Researcher: The target is a YdhG-like domain-containing protein: MTYQQKTLPTKVDPKEHIEALDVSKTKKEDGLKLLKIFTEETGEEPVMWGPSIIGYGIYEYTTTSGIEGVWPMTGFSIQKARFSLYLKFDKKISQQFLDRIGKYKAGVSCVYVNKLADIDEEVLREFIREGYQYMQSHFKTIDRL

The starting design is a 63-residue minibinder: QSFFDFAKEFAKEHGEIGREFLEMAEQMRREFEESGDEDPEAEFAFMEFAFRFFIAQYLLRNQ

This is the structural model for those sequences.
């Protein structure tokens, strides 16, 4: 079976996406705040990838097995039960921020947060900024698709 | 075709690295179930993010 990436950039406006979600008003307000925080700390414009991923930055890779593609460097998704923050970069770097950020649950590839009030915004901002710089230093950046 | 079908094929073709990914994929599927979302396209995107994360970590490990 040949793998082809299915989740691709869309022209859906991330703010309109958040406002249209079937979630509580508080979750929408948190989502809009996340949108602002990620935008400010990465310096990138948000892009919807597929139906649910709000991504920032683009990197390209090719593996030794021949898998290639482009993907967002960081971002988040708004889920019914929680926010998924795509902030698991280098383990040592990420853990330093996670030890200070507040209440979260570690996933295999992301960090889960129930609401923004559970975490320290300044730690989150630093985490996003340092994580984004880490990705830029380790992967080839693409300006546009 | 589900992303999980791809994960099984990948595991068959890549030995121990493939098994590591399949275990990760099984855990990510459970994590998506906990999200409360039921959209199959959102699930696929979430699982695809997991694959991209796995590949990125593998590349960094083999520097």
């Amino acid at each position: 079976m040949t793998y082809q990436q299915k989740t691709l950039p869309t022209k859906v406006d991330p703010k309109e996406h958040i406002e249209a979600l079937d979630v509580s008003k508080t979750k929408k307000e948190d989502g809009l705040k996340l949108l602002k925080i990620f935008t400010e700390e990465t310096g990138e414009e948000p892009v919807m990838w597929g139906p649910s991923i709000i991504g920032y930055g683009i990197y390209e890779y090719t593996t030794t097995s021949g898998i290639e593609g482009v993907w967002p460097m960081t971002g988040f998704s708004i889920q019914k039960a929680r926010f998924s923050l795509y902030l698991k970069f280098d383990k040592k770097i990420s853990q330093q921020f996670l030890d200070r950020i507040g209440k979260y649950k570690a996933g295999v590839s992301c960090v889960y947060v129930n609401k923004l009030a559970d975490i320290d915004e300044e730690v989150l901002r630093e985490f996003i900024r340092e994580g984004y710089q880490y990705m830029q230093s380790h992967f080839k950046t693409i300006d546009r698709l | 075709q589900s992303f999980f079908d791809f994960a099984k094929e990948f595991a068959k073709e890549h030995g121990e690295i493939g098994r590591e990914f399949l275990e990760m994929a099984e855990q990510m599927r459970r994590e998506f179930e906990e999200s409360g979302d039921e959209d199959p396209e959102a699930e696929f995107a979430f699982m695809e993010f997991a694959f991209r994360f796995f590949i990125a970590q593998y590349l960094l490990r083999n520097q």

How does it sit?

Modeller: Its third helix lies across the target, from Tyr3 and Thr7 past Trp71 to Phe139. Its second helix meets the target around Arg82 and Val108. All the structures and outcomes here are predictions, not experimental results.

Researcher: Binder Glu48 hydrogen-bonds to target Tyr3, Thr7 and the backbone of Lys6 and Thr7. How would binding shift with E48F?

Modeller: It is predicted to weaken greatly. Phenylalanine rests against target Tyr3, Gln5, Tyr61 and Trp71 but cannot make those hydrogen bonds, which probably explains the loss.

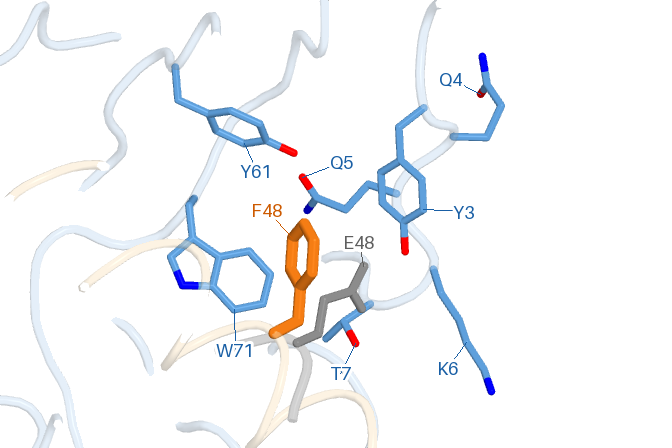
E48F, with the old side chain gray, the new one orange, and target residues including Tyr3, Thr7 and Trp71 blue. Each close-up shows one of several predicted models, with close polar atoms joined by dashes; the text follows the consensus of the predictions, so the two can differ.

Researcher: Binder Arg29 has no steady target contact, while Phe49 touches target Ile53, Trp71 and Tyr86. Is R29L+F49H tolerated without loss of affinity?

Modeller: Yes, and predicted affinity even improves, so this becomes the working design. His49 keeps both aromatic neighbours and hydrogen-bonds to the backbone of target Ser109. That bond may help, though Leu29, still off the interface, could also contribute.

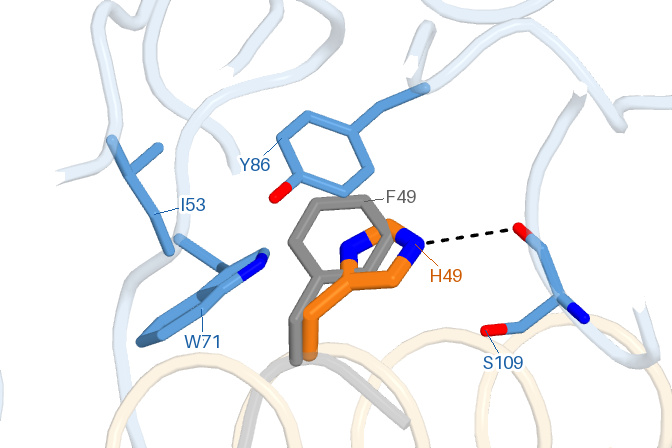
F49H among target Ile53, Trp71, Tyr86 and Ser109.

Researcher: Binder His49 has that backbone bond, Phe53 touches target Lys88 and Ser109, and Lys8 has no steady partner. How does K8E+H49R+F53Y compare with the working design?

Modeller: It falls far short in predicted affinity. Arg49 still bonds to target Ser109, Tyr53 keeps the same neighbours and Glu8 stays clear, but binder Ala45, Phe46 and Glu48 lose contacts. The longer arginine may disturb the helix's fit, though no mutation is isolated.

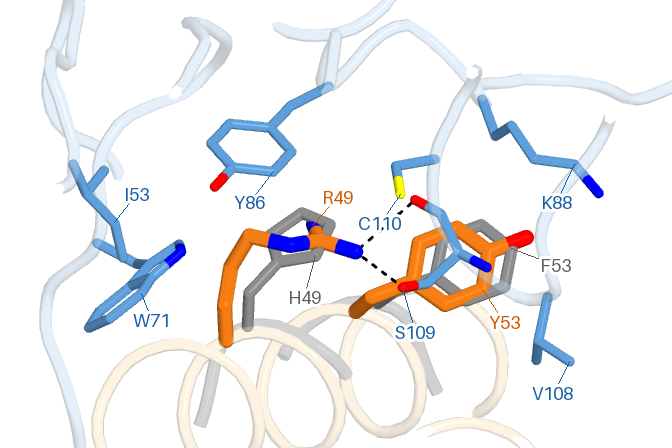
H49R and F53Y near target Trp71, Tyr86, Lys88 and Ser109.

Researcher: Binder Ala56, in the third helix, sits against target Phe139. Does A56R damage the interface?

Modeller: Yes, modelled binding suffers badly. Arginine finds no steady contact and the binder sits differently, suggesting that a long, charged side chain does not fit here.

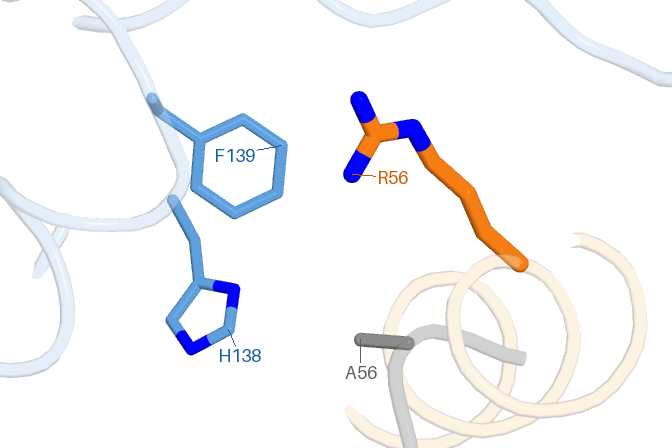
A56R near target His138 and Phe139, with the earlier binder overlaid on the mutant's pose.

Researcher: In the binder's second helix, Glu31 hydrogen-bonds to target Tyr112, Arg82 and the Val108 backbone, while Ser35 makes backbone bonds with target Lys80 and Ala81. What would E31R+S35D do to binding?

Modeller: It is expected to weaken sharply. Asp35 gains a salt bridge to target Arg82, but Arg31 only grazes target Ala106, and binder Glu34 loses its salt bridges. The new charge pair probably cannot replace the old network.

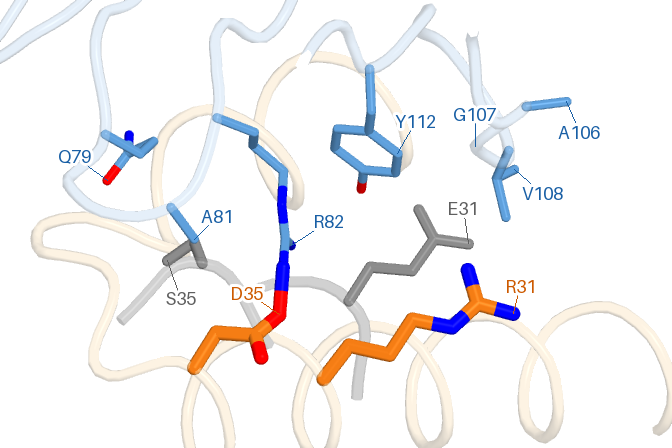
E31R and S35D near target Ala81, Arg82, Val108 and Tyr112.

Researcher: Binder Arg61, late in the third helix, has no lasting target contact. Is R61P tolerated?

Modeller: Yes, with predicted affinity about unchanged, and it is not carried forward. Pro61 touches target Thr64, and binder Leu59 gains a backbone bond to that residue. Proline disrupts helices, but perhaps costs little so near the end.

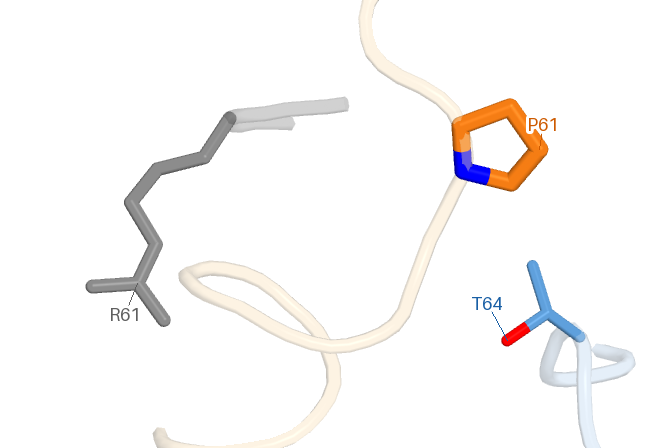
R61P beside target Thr64, with the earlier binder overlaid on the mutant's pose.

Researcher: Binder Ala42 grazes target Pro51 and Ser52, and Phe44 leans on target Lys6. How does the A42I+F44A mutant compare?

Modeller: Its computed affinity falls short of the working design's. Ile42 sits more fully against Pro51 and Ser52, but Ala44 gives up Lys6, and binder Ala45 loses contacts too. Removing the ring may outweigh the added packing.

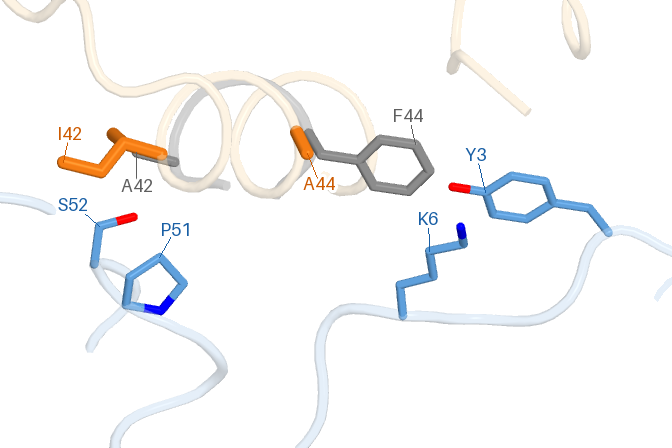
A42I and F44A near target Lys6, Pro51 and Ser52.

Researcher: Binder Glu34 forms salt bridges with target Arg82 and Lys105. Does E34K harm the interface?

Modeller: No, binding is predicted to hold, though the working design keeps glutamate. Lys34 only brushes target Ala81 and Arg82. The lost bridges may be worth little because water competes for those charges.

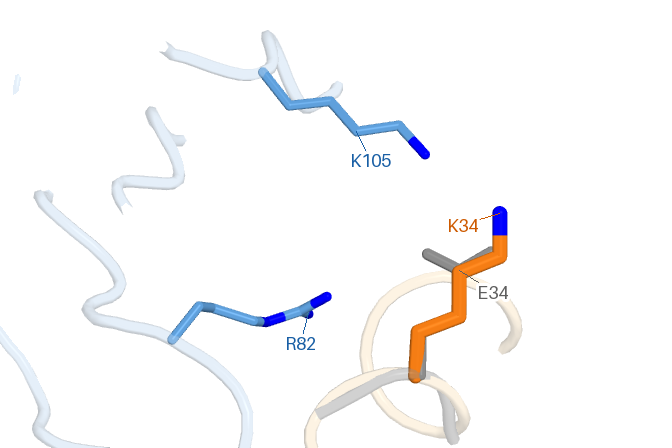
E34K beside target Arg82 and Lys105.

Researcher: Binder Leu60 nestles against target Tyr134, His138 and Phe139, while Ala42 skims target Pro51 and Ser52. How would binding shift with A42L+L60F?

Modeller: It weakens in the prediction. Leu42 contacts Pro51, but Phe60 only skims Tyr134 and His138. A rigid ring may fit that patch poorly, although Leu42 could share the blame.

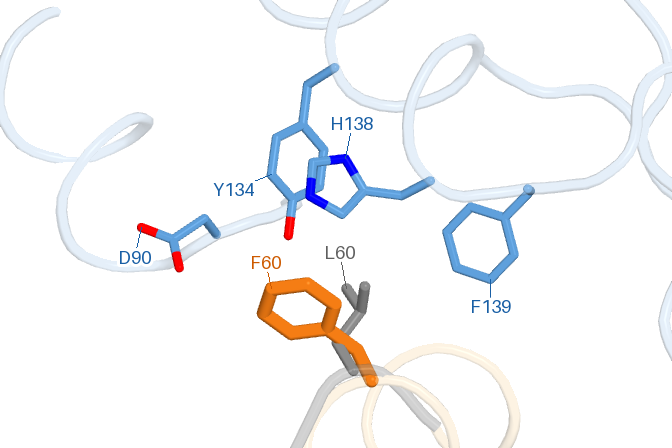
L60F near target Tyr134, His138 and Phe139.

Researcher: Binder Glu41 touches target Pro51, and Glu48 bonds to target Tyr3, Lys6 and Thr7. Is E41S+E48D tolerated without loss of affinity?

Modeller: No, predicted affinity drops. Ser41 hardly reaches Pro51, and Asp48 keeps its bonds to Thr7 but loses Tyr3 and Lys6. Aspartate preserves the charge, so its shorter reach may matter, alongside any cost from Ser41.

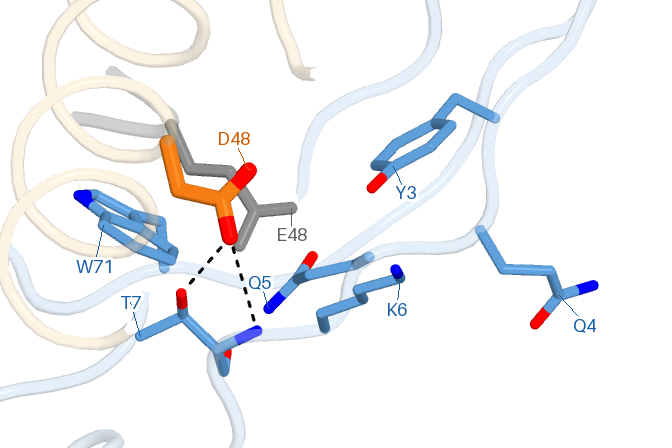
E48D near target Tyr3, Lys6, Thr7 and Trp71.

Researcher: Binder loop residues Gln1 and Asp39 lightly touch target Lys6 and Pro51 respectively, and Gln27 rests on target Val108. How does Q1E+Q27W+D39Y compare with the working design?

Modeller: It is predicted to fall far short. The mutant cannot be placed reliably on the target, so contacts cannot explain the result.

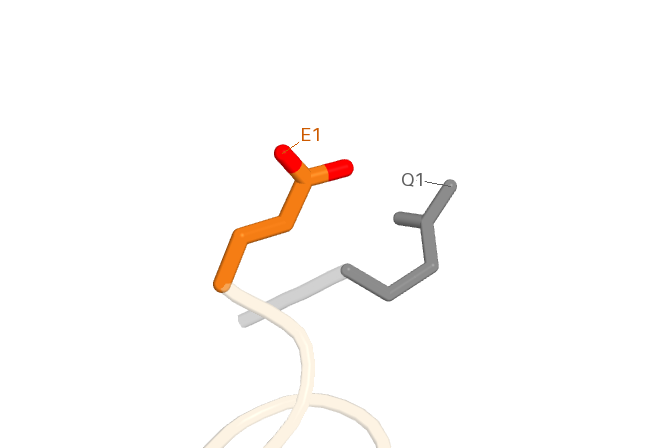
Q1E overlaid on the earlier design's pose, with no target residue near enough to draw.

Researcher: Binder Ala42 skims target Pro51 and Ser52, Phe44 meets target Lys6, and Leu60 meets target Tyr134, His138 and Phe139. Does A42K+F44Y+L60I damage the interface?

Modeller: No, it benefits modelled binding and becomes the working design. Lys42 lies against Pro51 and Ser52, while Tyr44 and Ile60 keep their predecessors' partners. A subtly better fit is plausible, but the contacts single out no mutation.

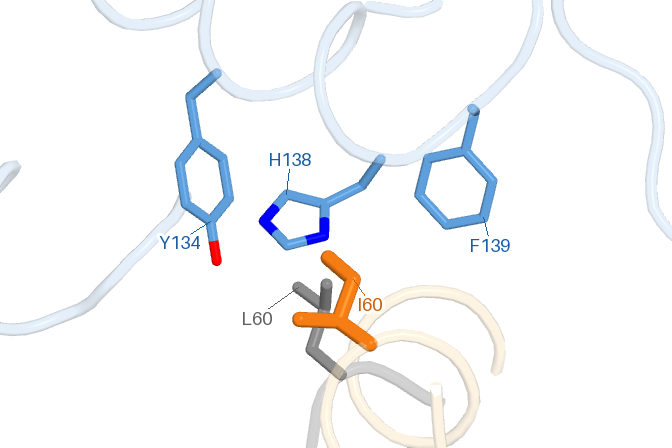
L60I against target Tyr134, His138 and Phe139.

Researcher: Binder His14 grazes target Ser65, Glu31 bonds to target Arg82, Val108 and Tyr112, and Ala45 touches target Thr7. How would binding respond to H14L+E31I+A45S?

Modeller: It is expected to weaken greatly. Ser45 gains a hydrogen bond to Thr7, but neither Leu14 nor Ile31 holds a target contact. Losing the Glu31 network is again a likely cause, though again other mutations accompany it.

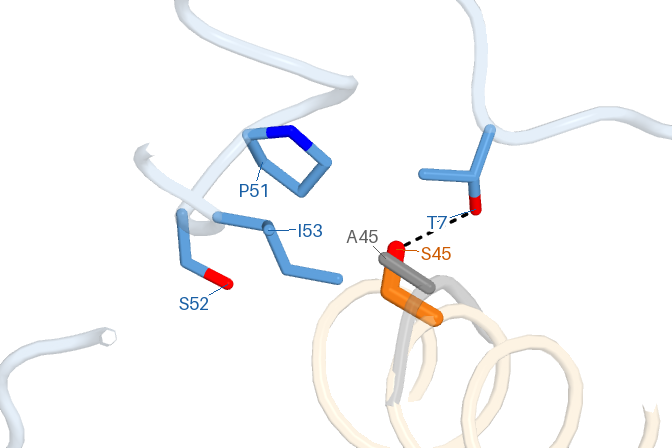
A45S near target Thr7, Pro51, Ser52 and Ile53.

Researcher: Binder Lys42 now lies against target Pro51 and Ser52. Is the reversion K42A tolerated?

Modeller: Yes, with computed affinity about the same, and Lys42 stays. Alanine scarcely reaches those residues, so the earlier gain probably comes from Tyr44, Ile60 or both.

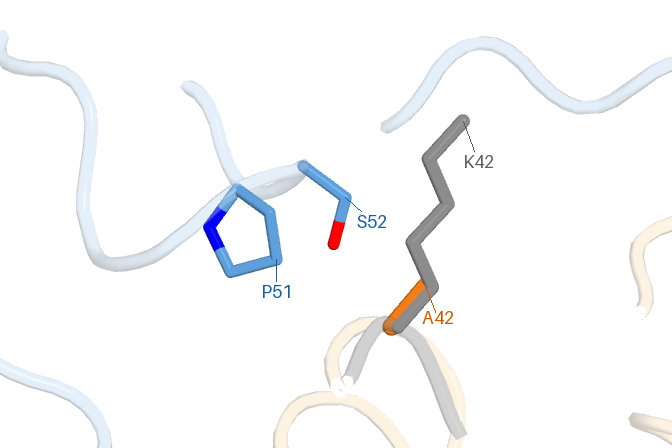
K42A beside target Pro51 and Ser52.

Researcher: Binder Arg52, midway along the third helix, hydrogen-bonds to target Tyr3, Gln5 and Tyr61 and touches Trp71. How does R52H compare?

Modeller: It outperforms the working design in predicted affinity and replaces it. His52 keeps those partners, while binder Glu48 and His49 gain contact with target Trp71, and binder Ala56 with target Tyr59. A more compact side chain may let the helix settle better.

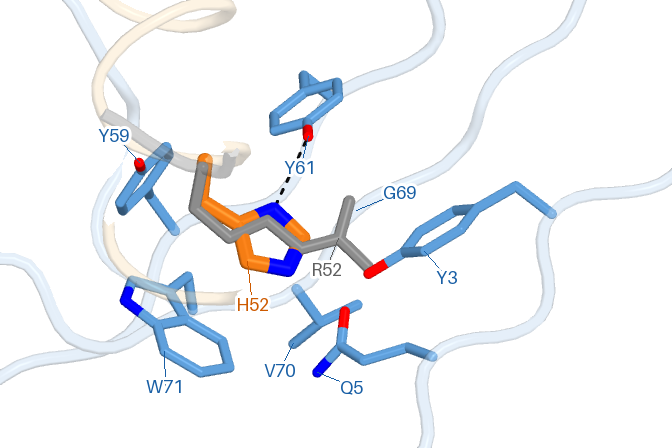
R52H among target Tyr3, Gln5, Tyr61 and Trp71.

Researcher: Binder Phe6 and Phe51 both touch target Tyr3, Phe51 also meets target Ile67, and Glu48 bonds to the target's N-terminal stretch. Does F6M+E48Q+F51Q hurt the interface?

Modeller: Yes, predicted binding suffers. Gln48 keeps the hydrogen bonds, but Met6 loses Tyr3, Gln51 only brushes it, and binder His52 loses it too. Weaker packing around that tyrosine may be responsible, though the missing charge could also matter.

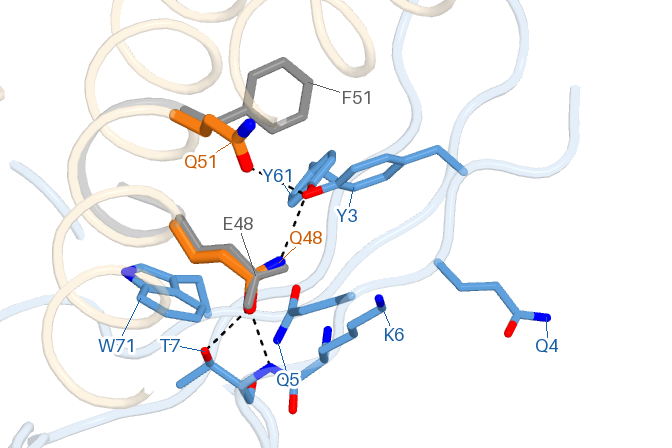
E48Q and F51Q near target Tyr3, Gln5, Thr7 and Trp71.

Researcher: Binder His52 bonds to target Tyr3, Gln5 and Tyr61. How would binding shift with H52S?

Modeller: It is predicted to stay about the same, and His52 remains. Ser52 loses those bonds but still touches target Trp71 and makes a backbone hydrogen bond with target Tyr59. Shedding arginine's bulk or charge may thus matter more than histidine's particular bonds.

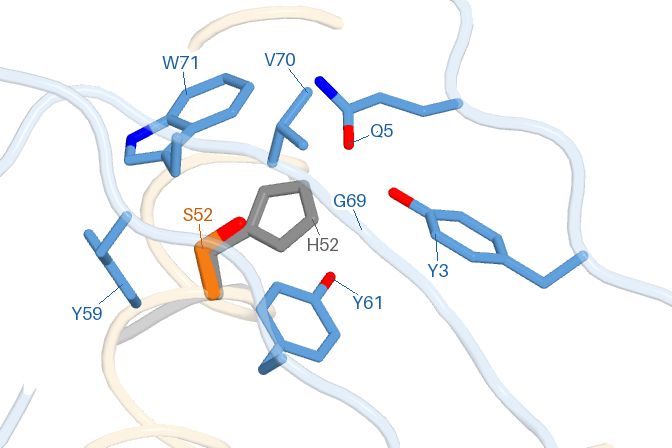
H52S among target Tyr3, Tyr59, Tyr61 and Trp71.

Researcher: Which design is best overall?

Modeller: The one carrying R29L+A42K+F44Y+F49H+R52H+L60I, which has a confidently modelled interface and is predicted to bind far better than the start: QSFFDFAKEFAKEHGEIGREFLEMAEQMLREFEESGDEDPEKEYAFMEHAFHFFIAQYLIRNQ

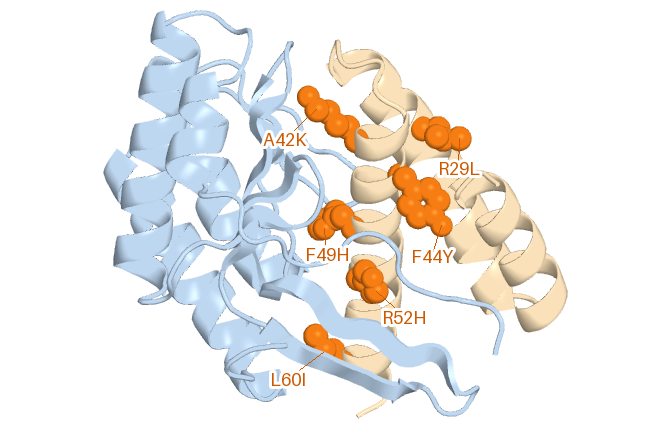
The final complex, with the target pale blue, the binder pale orange and side chains that differ from the start as orange spheres.

Researcher: What does this target want from a binder?

Modeller: The predictions favor glutamate at binder position 48, reaching target Tyr3, Lys6 and Thr7, and probably at 31, bonding to target Val108 and Tyr112. Near target Trp71, they favor histidine at binder position 49 and a compact residue, histidine or serine, at 52. They also favor a small residue at 56, aromatic rings at 6, 44 and 51, and a branched aliphatic residue at 60 against the target's aromatic patch. Of these, only 48, 52 and 56 have support from single mutations.

Binder positions 34, 42 and 61 appear more forgiving. The clearest things to avoid are phenylalanine at 48 and arginine at 56. The combined mutants also argue against shortening Glu48, replacing Glu31, or placing arginine at 49 or phenylalanine at 60.